Mutational analysis of a minibinder against a Franconibacter ferritin-like protein

The target was a ferritin-like diiron domain-containing protein from Franconibacter.

Target sequence: MPTREIFQKLNAQVNREFNASHLYLRLSDWCTEHNLNGAATFLRNQAKNNVTQMMSLFDYMKQEGADPIIGATPVSACDCRSLEELFLRTLEDLKQRSASLSDLTLLAKDCHDDATCRVLESLAASHAENRQFLQALLEEVRAASREGVPLADTDRGFLNLVNYEHHSSV

Starting binder sequence: MTTAEQMVAALKLWRTRDLEDLLEWAVDNPKPLSPDWIPFLIGAISQKAPDDPVLREAARRLS

The two are predicted to dock like this:
Amino acid sequence: MPTREIFQKLNAQVNREFNASHLYLRLSDWCTEHNLNGAATFLRNQAKNNVTQMMSLFDYMKQEGADPIIGATPVSACDCRSLEELFLRTLEDLKQRSASLSDLTLLAKDCHDDATCRVLESLAASHAENRQFLQALLEEVRAASREGVPLADTDRGFLNLVNYEHHSSV
Amino acid sequence: MTTAEQMVAALKLWRTRDLEDLLEWAVDNPKPLSPDWIPFLIGAISQKAPDDPVLREAARRLS
């Protein structure tokens, strides 16, 4: 059974995961404004994936008898100047969410809260998969830039990734 | 405000198209989520677009 401190930190993590989905939606809007429709579609799909991670943690809290508080969504203008900077921002966000998740997992272990540990470790595994995927995309953007590949051709590659993910999710 | 009202308010910040995709996904894949997520998504879409045909289709599929 989670302690009050664990519940408070679970609630903070729910809001961190939810706010990541809002960030990805704003980054998708930036891509649309710059005619990067492949990247925009990919980021909208990733925002939905982020929200399902939040949903799993939200559902766990409800199962354990807590009522999560959904906080105000931070407003931040997207001031990216490139697709590279956009993916760097997604990786920095994920690094921060993973760090808070790691700290919470250590607390749950110190409290011998095995059920909470299992839920948090499952989310950490999802974070690790997301990190590997985002890092690979960043490297593709960097490689395309070094080789002088037109941005539209790089963007077409994101549509192929969306088709793989949609096919396996549907 | 209740948790449900807070969740609906936060989801309303999403584009209606993205909420439609989430609702359709949730209806197609009920196992991974608690059933609470369907009313949350319906609530958000209803406030943004009350005549959205996605709402009628979801209601039809859940009946």
């Amino acid at each position: 059974m989670p302690t009050r401190e664990i519940f408070q930190k679970l609630n903070a993590q729910v809001n961190r995961e939810f706010n990541a989905s809002h960030l990805y939606l704003r980054l998708s809007d930036w891509c649309t404004e710059h005619n990067l429709n492949g990247a925009a579609t990919f980021l909208r799909n990733q925002a939905k994936n982020n929200v399902t991670q939040m949903m799993s943690l939200f559902d766990y809290m409800k199962q354990e008898g807590a009522d999560p508080i959904i906080g105000a969504t931070p407003v931040s203008a997207c001031d990216c100047r490139s697709l590279e900077e956009l993916f760097l921002r997604t990786l920095e966000d994920l690094k921060q969410r993973s760090a808070s998740l790691s700290d919470l997992t250590l607390l749950a272990k110190d409290c011998h809260d095995d059920a909470t540990c299992r839920v948090l470790e499952s989310l950490a595994a999802s974070h690790a998969e997301n990190r590997q995927f985002l890092q690979a995309l960043l490297e593709e953007v960097r490689a395309a830039s070094r080789e002088g590949v037109p941005l539209a051709d790089t963007d077409r590659g994101f549509l192929n990734l969306v088709n793989y993910e949609h096919h396996s999710s549907v | 405000m209740t948790t449900a009202e807070q969740m609906v308010a936060a989801l309303k910040l999403w584009r209606t198209r993205d909420l439609e995709d989430l609702l359709e996904w949730a209806v197609d894949n009920p196992k991974p989520l608690s059933p609470d997520w369907i009313p949350f998504l319906i609530g958000a879409i209803s406030q943004k677009a009350p005549d959205d045909p996605v709402l009628r289709e979801a209601a039809r599929r859940l009946s």

All structures were modeled, and every effect on binding is a prediction drawn from them rather than a measurement.

The first step, M7R+F40L, was predicted to weaken binding greatly relative to the starting design. Met7, in the binder's first helix, had lain against a hydrophobic patch formed by target Phe18, Met54, Phe58 and Ile70. Arginine kept only Phe58 of these, forming a salt bridge with target Asp67 and a hydrogen bond to the Pro68 backbone while approaching the like-charged Lys62. In the third helix, Leu40 lost the contact that Phe40 had made with target Phe58. The binder shifted, and its Thr3 came away from the target. The new polar bonds apparently did not repay the lost nonpolar packing, and the starting design remained the incumbent.

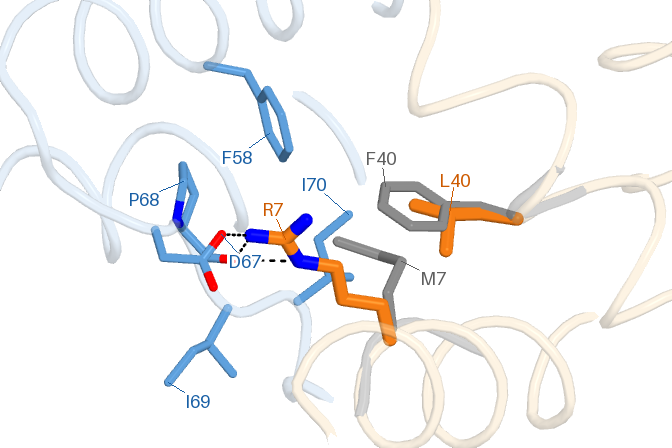
M7R+F40L near target Phe58, Asp67, Pro68 and Ile70, with the old binder laid onto the new pose, old side chains gray, new ones orange and target residues blue. Only one of the repeated predictions is pictured each time, with dashes for its possible hydrogen bonds; the description keeps to bonds found in a majority of the models.

In step 2, L13F+F40L was also predicted to weaken binding sharply. Binder Leu13 had rested on Thr73 in a target loop, and binder Phe40 on target Phe58. The variant could not be placed reliably, so its contacts were unknown. Two failures with F40L suggested a need for the aromatic ring, although the added bulk at position 13 could also have been responsible.

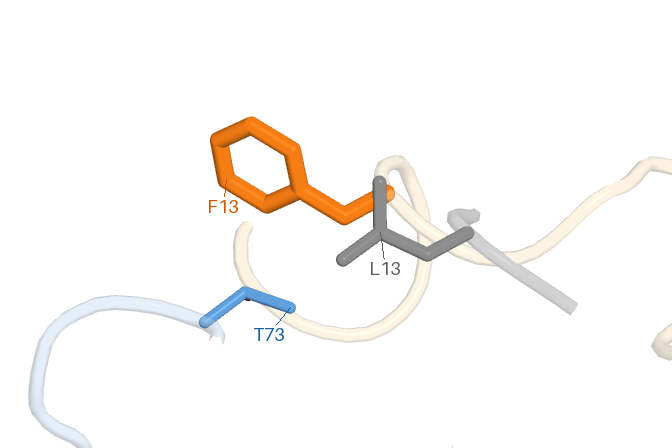
L13F beside target Thr73.

Step 3 introduced M7E+F40H, with a large predicted loss of binding. No dependable binding geometry emerged. Both original side chains had touched target Phe58, and the mutations put a carboxylate and a polar ring at that hydrophobic surface. The cost of shielding such groups from water was a plausible cause.

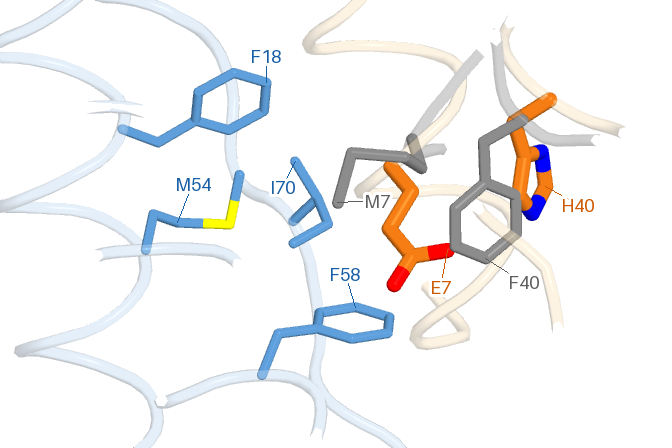
M7E+F40H laid onto the earlier pose, with target Phe18, Met54, Phe58 and Ile70.

Q6L+D18Q, in step 4, was predicted to weaken binding severely. Binder Gln6 had lain along target Ile69 and Ile70 and hydrogen-bonded to the Ile70 backbone. Asp18, in the binder's second helix, had touched target Leu25 and formed a salt bridge with Arg44. A leucine side chain cannot hydrogen-bond and glutamine has no charge, so two polar anchors may have gone at once, though the variant's placement was too uncertain to confirm this.

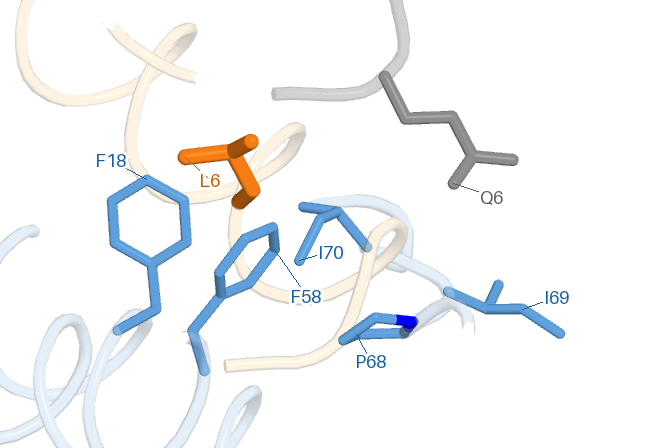
Q6L laid onto the earlier pose, with target Pro68, Ile69 and Ile70.

Binding was predicted to weaken substantially with L11T+R15H in step 5. Binder Thr11 still touched target Phe18, as leucine had, but offered a smaller and more polar surface. In the loop after the first helix, His15 replaced the salt bridge from Arg15 to target Asp29 with a hydrogen bond. Binder Thr3 also lost target Pro68, and binder Met7 lost target Phe58, suggesting that the first helix sat less snugly.

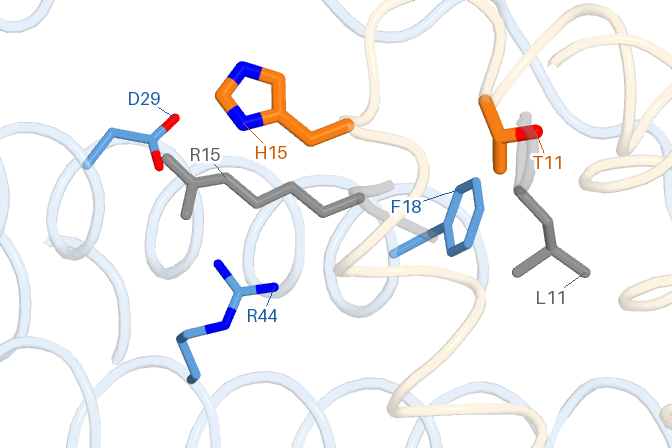
L11T+R15H with target Phe18, Asp29 and Arg44.

Step 6 tested Q6Y+R15N, which was predicted to weaken binding markedly. The model did not settle on a credible complex. Tyrosine exchanged the binder amide that had bonded to the target Ile70 backbone for a bulky ring, while asparagine removed the charge that had paired with target Asp29. Either could have accounted for the loss.

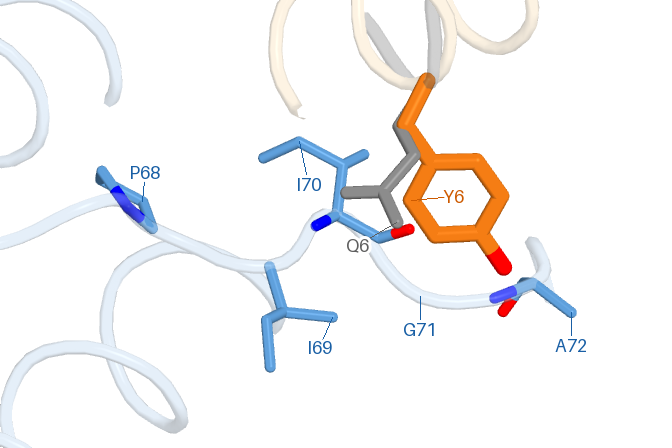
Q6Y laid onto the earlier pose, with target residues Pro68 to Ala72.

For T3V+Q6A, in step 7, the prediction was again much weaker binding. Binder Thr3 had touched target Phe58 and Pro68 and hydrogen-bonded to the Pro68 backbone. Valine has a similar shape but no hydroxyl, and alanine lacks the amide of Gln6. No trustworthy complex was obtained. Every replacement of binder Gln6 had now accompanied a large loss, which suggested that bonding to the target loop's backbone mattered, although none was tested alone.

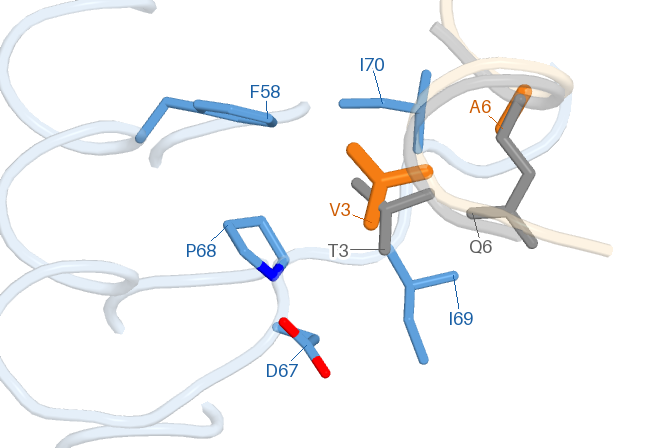
T3V+Q6A with target Phe58, Pro68, Ile69 and Ile70.

In step 8, M7F+W14L was predicted to weaken binding greatly. Trp14, in the binder loop, had covered target Ser21, His22, Leu25 and Val51 and hydrogen-bonded to His22. The variant's position was unresolved. Leucine may have offered too little surface there, or a rigid phenyl ring at binder position 7 may have fitted poorly where flexible methionine had lain.

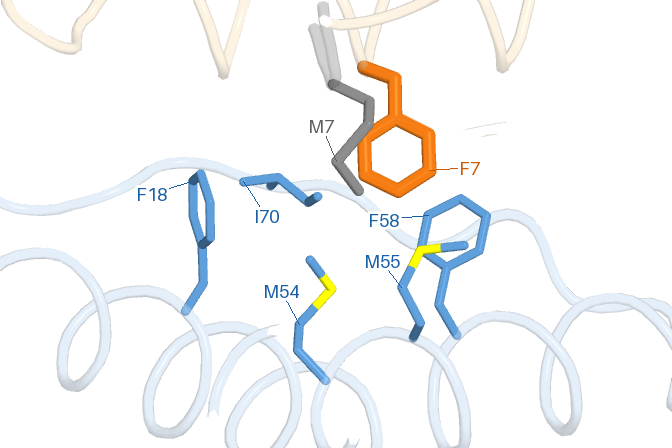
M7F with target Phe18, Met54, Phe58 and Ile70.

Step 9, W14F+L33A, was predicted to strengthen binding greatly. Binder Phe14 gave up the hydrogen bond to target His22 and the contacts with Ser21 and Val51, but stayed against His22 and Leu25 and reached Phe18. Ala33, in the loop before the binder's third helix, dropped the contact that leucine had made with target Met55. Elsewhere, binder Leu22 left target Lys48 and Val51, binder Ser34 lost its backbone hydrogen bond to target Asp59, and binder Asp36 approached that same acidic residue. These losses did not explain the gain. The smaller side chains may have let the binder seat better, but their contributions could not be separated. This variant became the incumbent.

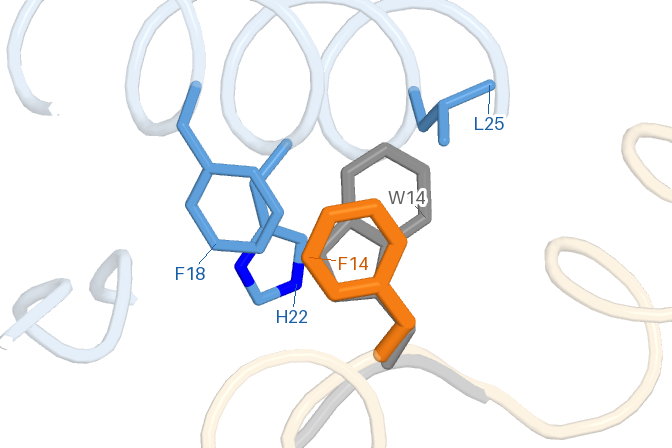
W14F with target Phe18, His22 and Leu25, the old binder laid onto the new pose.

L13Q+P32K, in step 10, was predicted to leave binding essentially unchanged from the new incumbent. Binder Leu13 now rested on target Pro74, and glutamine kept that contact. Binder Pro32 had only grazed target Thr52, whereas Lys32 formed a backbone hydrogen bond with it. Both sites appeared to tolerate polar side chains, but neither mutation was carried forward.

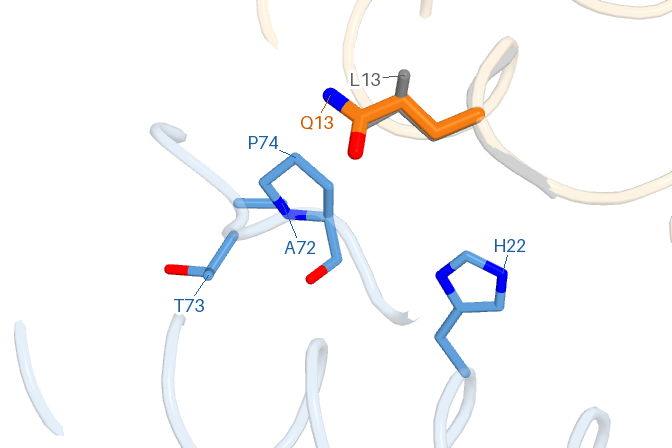
L13Q with target His22, Ala72, Thr73 and Pro74.

Step 11 combined D18N+P32K and was predicted to weaken binding sharply. In the incumbent, binder Asp18 touched target Leu25 and lay near the like-charged Asp29, so removing its charge might have seemed helpful. The variant nevertheless had no reliable placement. Because P32K had been tolerated in step 10, D18N was the likelier cause.

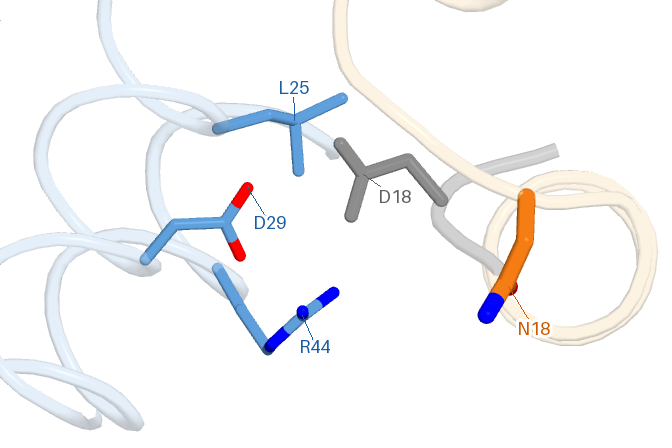
D18N laid onto the earlier pose, with target Leu25, Asp29 and Arg44.

With R15S+D18N, in step 12, predicted binding stayed about the same. Binder Ser15 lost the salt bridge to target Asp29, but binder Asn18 hydrogen-bonded to that residue and kept its contact with Leu25. Binder Leu22 also reached target Leu25. The two mutations may have compensated for each other, removing a positive and a negative charge together while preserving a partner for target Asp29. The incumbent was retained.

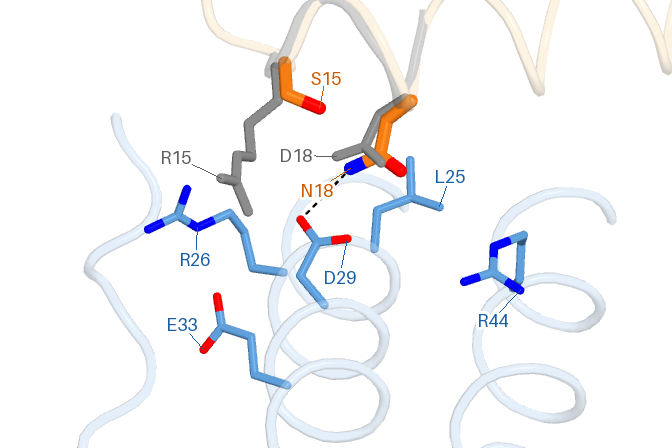
R15S+D18N with target Leu25, Arg26, Asp29 and Arg44.

In step 13, L13Q+D18N was predicted to weaken binding severely. No well-defined complex showed what became of the contacts with target Pro74 and Leu25. L13Q had been tolerated earlier, so suspicion again fell on D18N, which had failed twice with binder Arg15 present and been neutral with Ser15. Binder Asp18 may have served to balance or position Arg15, although the target contacts did not establish this.

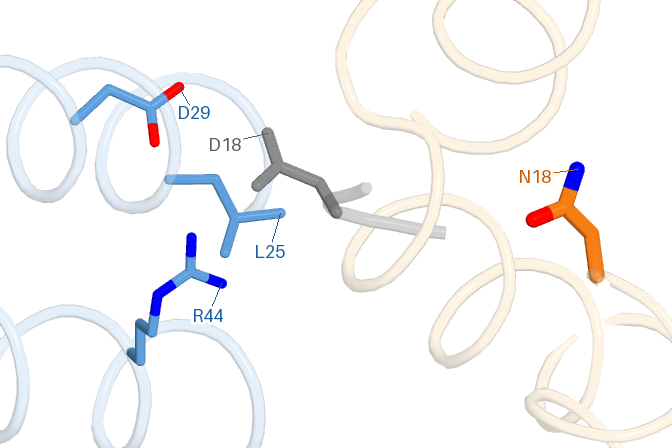
D18N on the earlier design's pose, beside target Leu25, Asp29 and Arg44.

A9E+L13Q, in step 14, had no appreciable predicted effect on binding. Neither alanine nor glutamate at binder position 9 engaged the target consistently. Binder Gln13 only brushed target His22, Ala72, Thr73 and Pro74, where leucine had rested on Pro74. Both positions seemed peripheral, and the incumbent stood.

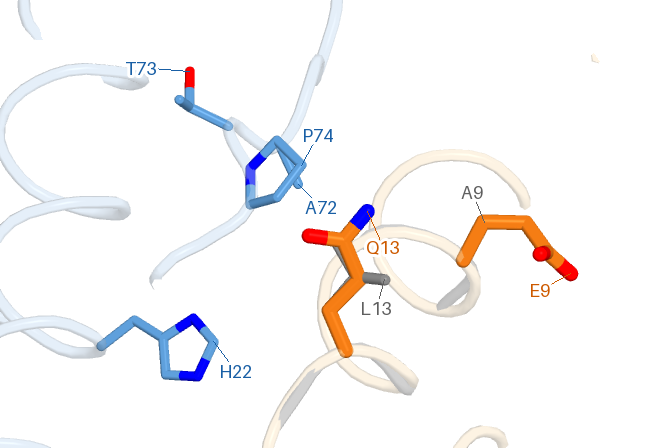
A9E+L13Q with target His22, Ala72, Thr73 and Pro74.

Step 15 introduced A10V+F14M, for which much weaker binding was predicted. Binder Ala10 had sat against target Phe18 and Ala72; valine kept Phe18 but met Ile70 in place of Ala72. Binder Met14 retained target Phe18 and His22 but lost Leu25. The binder moved, detaching its Thr3 from target Pro68 and its Gln6 from Ile70. The branched valine may have displaced the first helix, or methionine may have supported it less well than a flat ring.

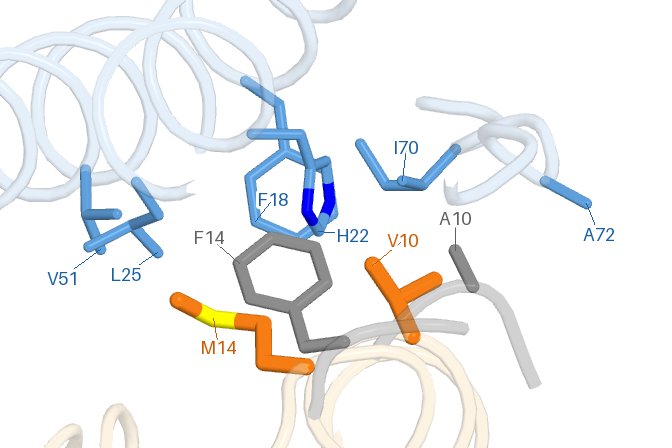
A10V+F14M with target Phe18, His22, Leu25, Ile70 and Ala72.

In step 16, D21N+W37M was predicted to strengthen binding, though by less than step 9. Residue 21, in the binder's second helix, only skimmed target Arg44 as either aspartate or asparagine. In the third helix, Trp37 had touched target Phe18, Val51, Met54 and Met55, whereas methionine kept just Val51 and Met55. The contacts gave no clear reason for the gain. A slimmer, flexible side chain may have fitted more easily, but D21N could also have contributed. Both mutations entered the incumbent.

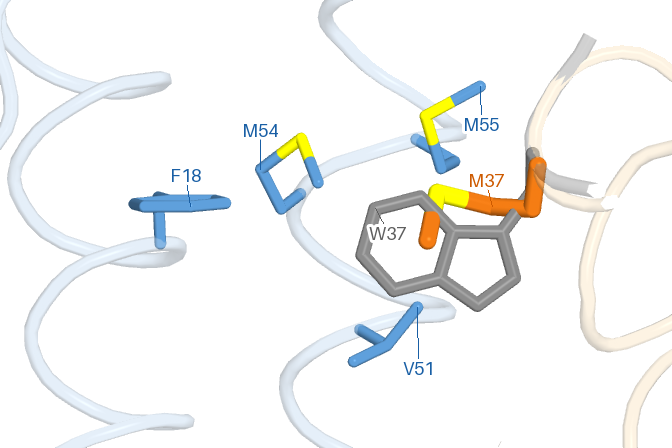
W37M with target Phe18, Val51, Met54 and Met55.

D18Y+S34M, in step 17, was predicted to weaken binding substantially. Binder Tyr18 kept target Leu25, reached Arg44 and removed the like-charge pairing with Asp29. Binder Ser34 had touched target Met55 and hydrogen-bonded to Asp59, while methionine lay against Val51 and Thr52 instead. Binder Trp25 lost target Val51, and binder Pro32 lost a backbone hydrogen bond to target Thr52. The larger residue may have displaced the binder loop, and Arg15 was again left without Asp18. The variant was discarded.

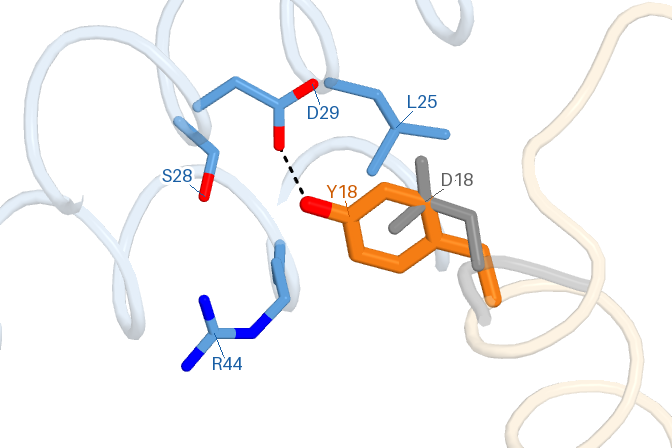
D18Y with target Leu25, Ser28, Asp29 and Arg44.

Step 18 tested F14L+E24D and produced a large predicted weakening of binding. Binder position 24 made no persistent target contact with either acid. Binder Leu14, like Met14 before it, touched target Phe18 and His22 but not Leu25. The binder shifted, and its Thr3 and Gln6 lost their hydrogen bonds to the target Pro68 and Ile70 backbone, despite new contacts from Gln6 to target Phe58 and Lys62 and from Met7 to target Met55. Loss of the aromatic ring was the likelier cause, though an effect of Asp24 on the binder's helix was not excluded.

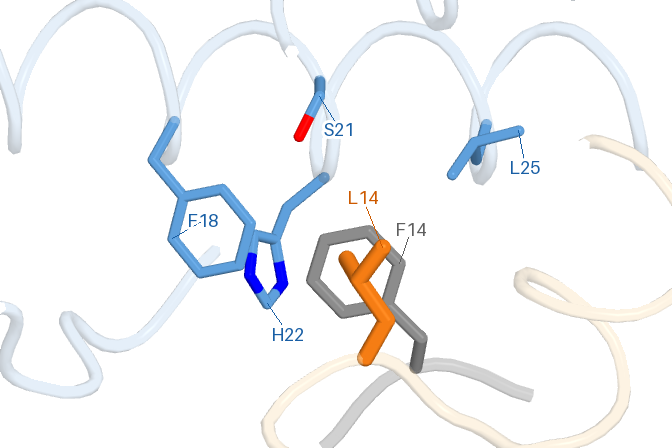
F14L with target Phe18, Ser21, His22 and Leu25.

The best design overall was the step 16 variant, carrying W14F+D21N+L33A+W37M. It had a confidently modeled interface and was predicted to bind far more strongly than the starting design.

Final binder sequence: MTTAEQMVAALKLFRTRDLENLLEWAVDNPKPASPDMIPFLIGAISQKAPDDPVLREAARRLS

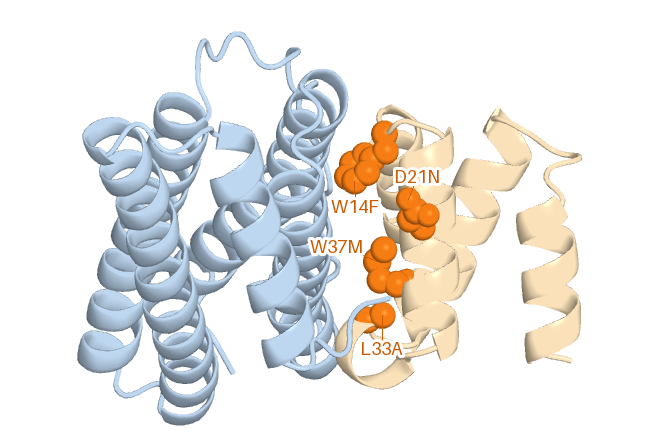
The final complex, with the target pale blue, the binder pale orange and side chains that differ from the start as orange spheres.

Taken together, the predictions favored nonpolar coverage of target Phe18, Met54, Phe58 and Ile70, supplied by a flexible Met7, a small Ala10, Leu11 and an aromatic Phe40 on the binder. They favored phenylalanine at binder position 14, spanning target Phe18, His22 and Leu25, and methionine at 37, against target Val51 and Met55, alongside Ala33 and Asn21. Polar binder residues held the edges: Thr3 and Gln6 bonded to the target Pro68 and Ile70 backbone, Ser34 to target Asp59, and Arg15 to target Asp29. Binder positions 9, 13 and 32 accepted the polar residues tried, without benefit.

The predictions argued against charge or a rigid ring at binder position 7, aliphatic residues at 14, smaller or polar residues at 40, loss of the edge hydrogen bonds, and replacement of Asp18 while Arg15 remained. Because mutations were made in pairs, these individual preferences were inferences. Both predicted gains came with smaller side chains at the interface, suggesting that fit mattered more to this target than bulk.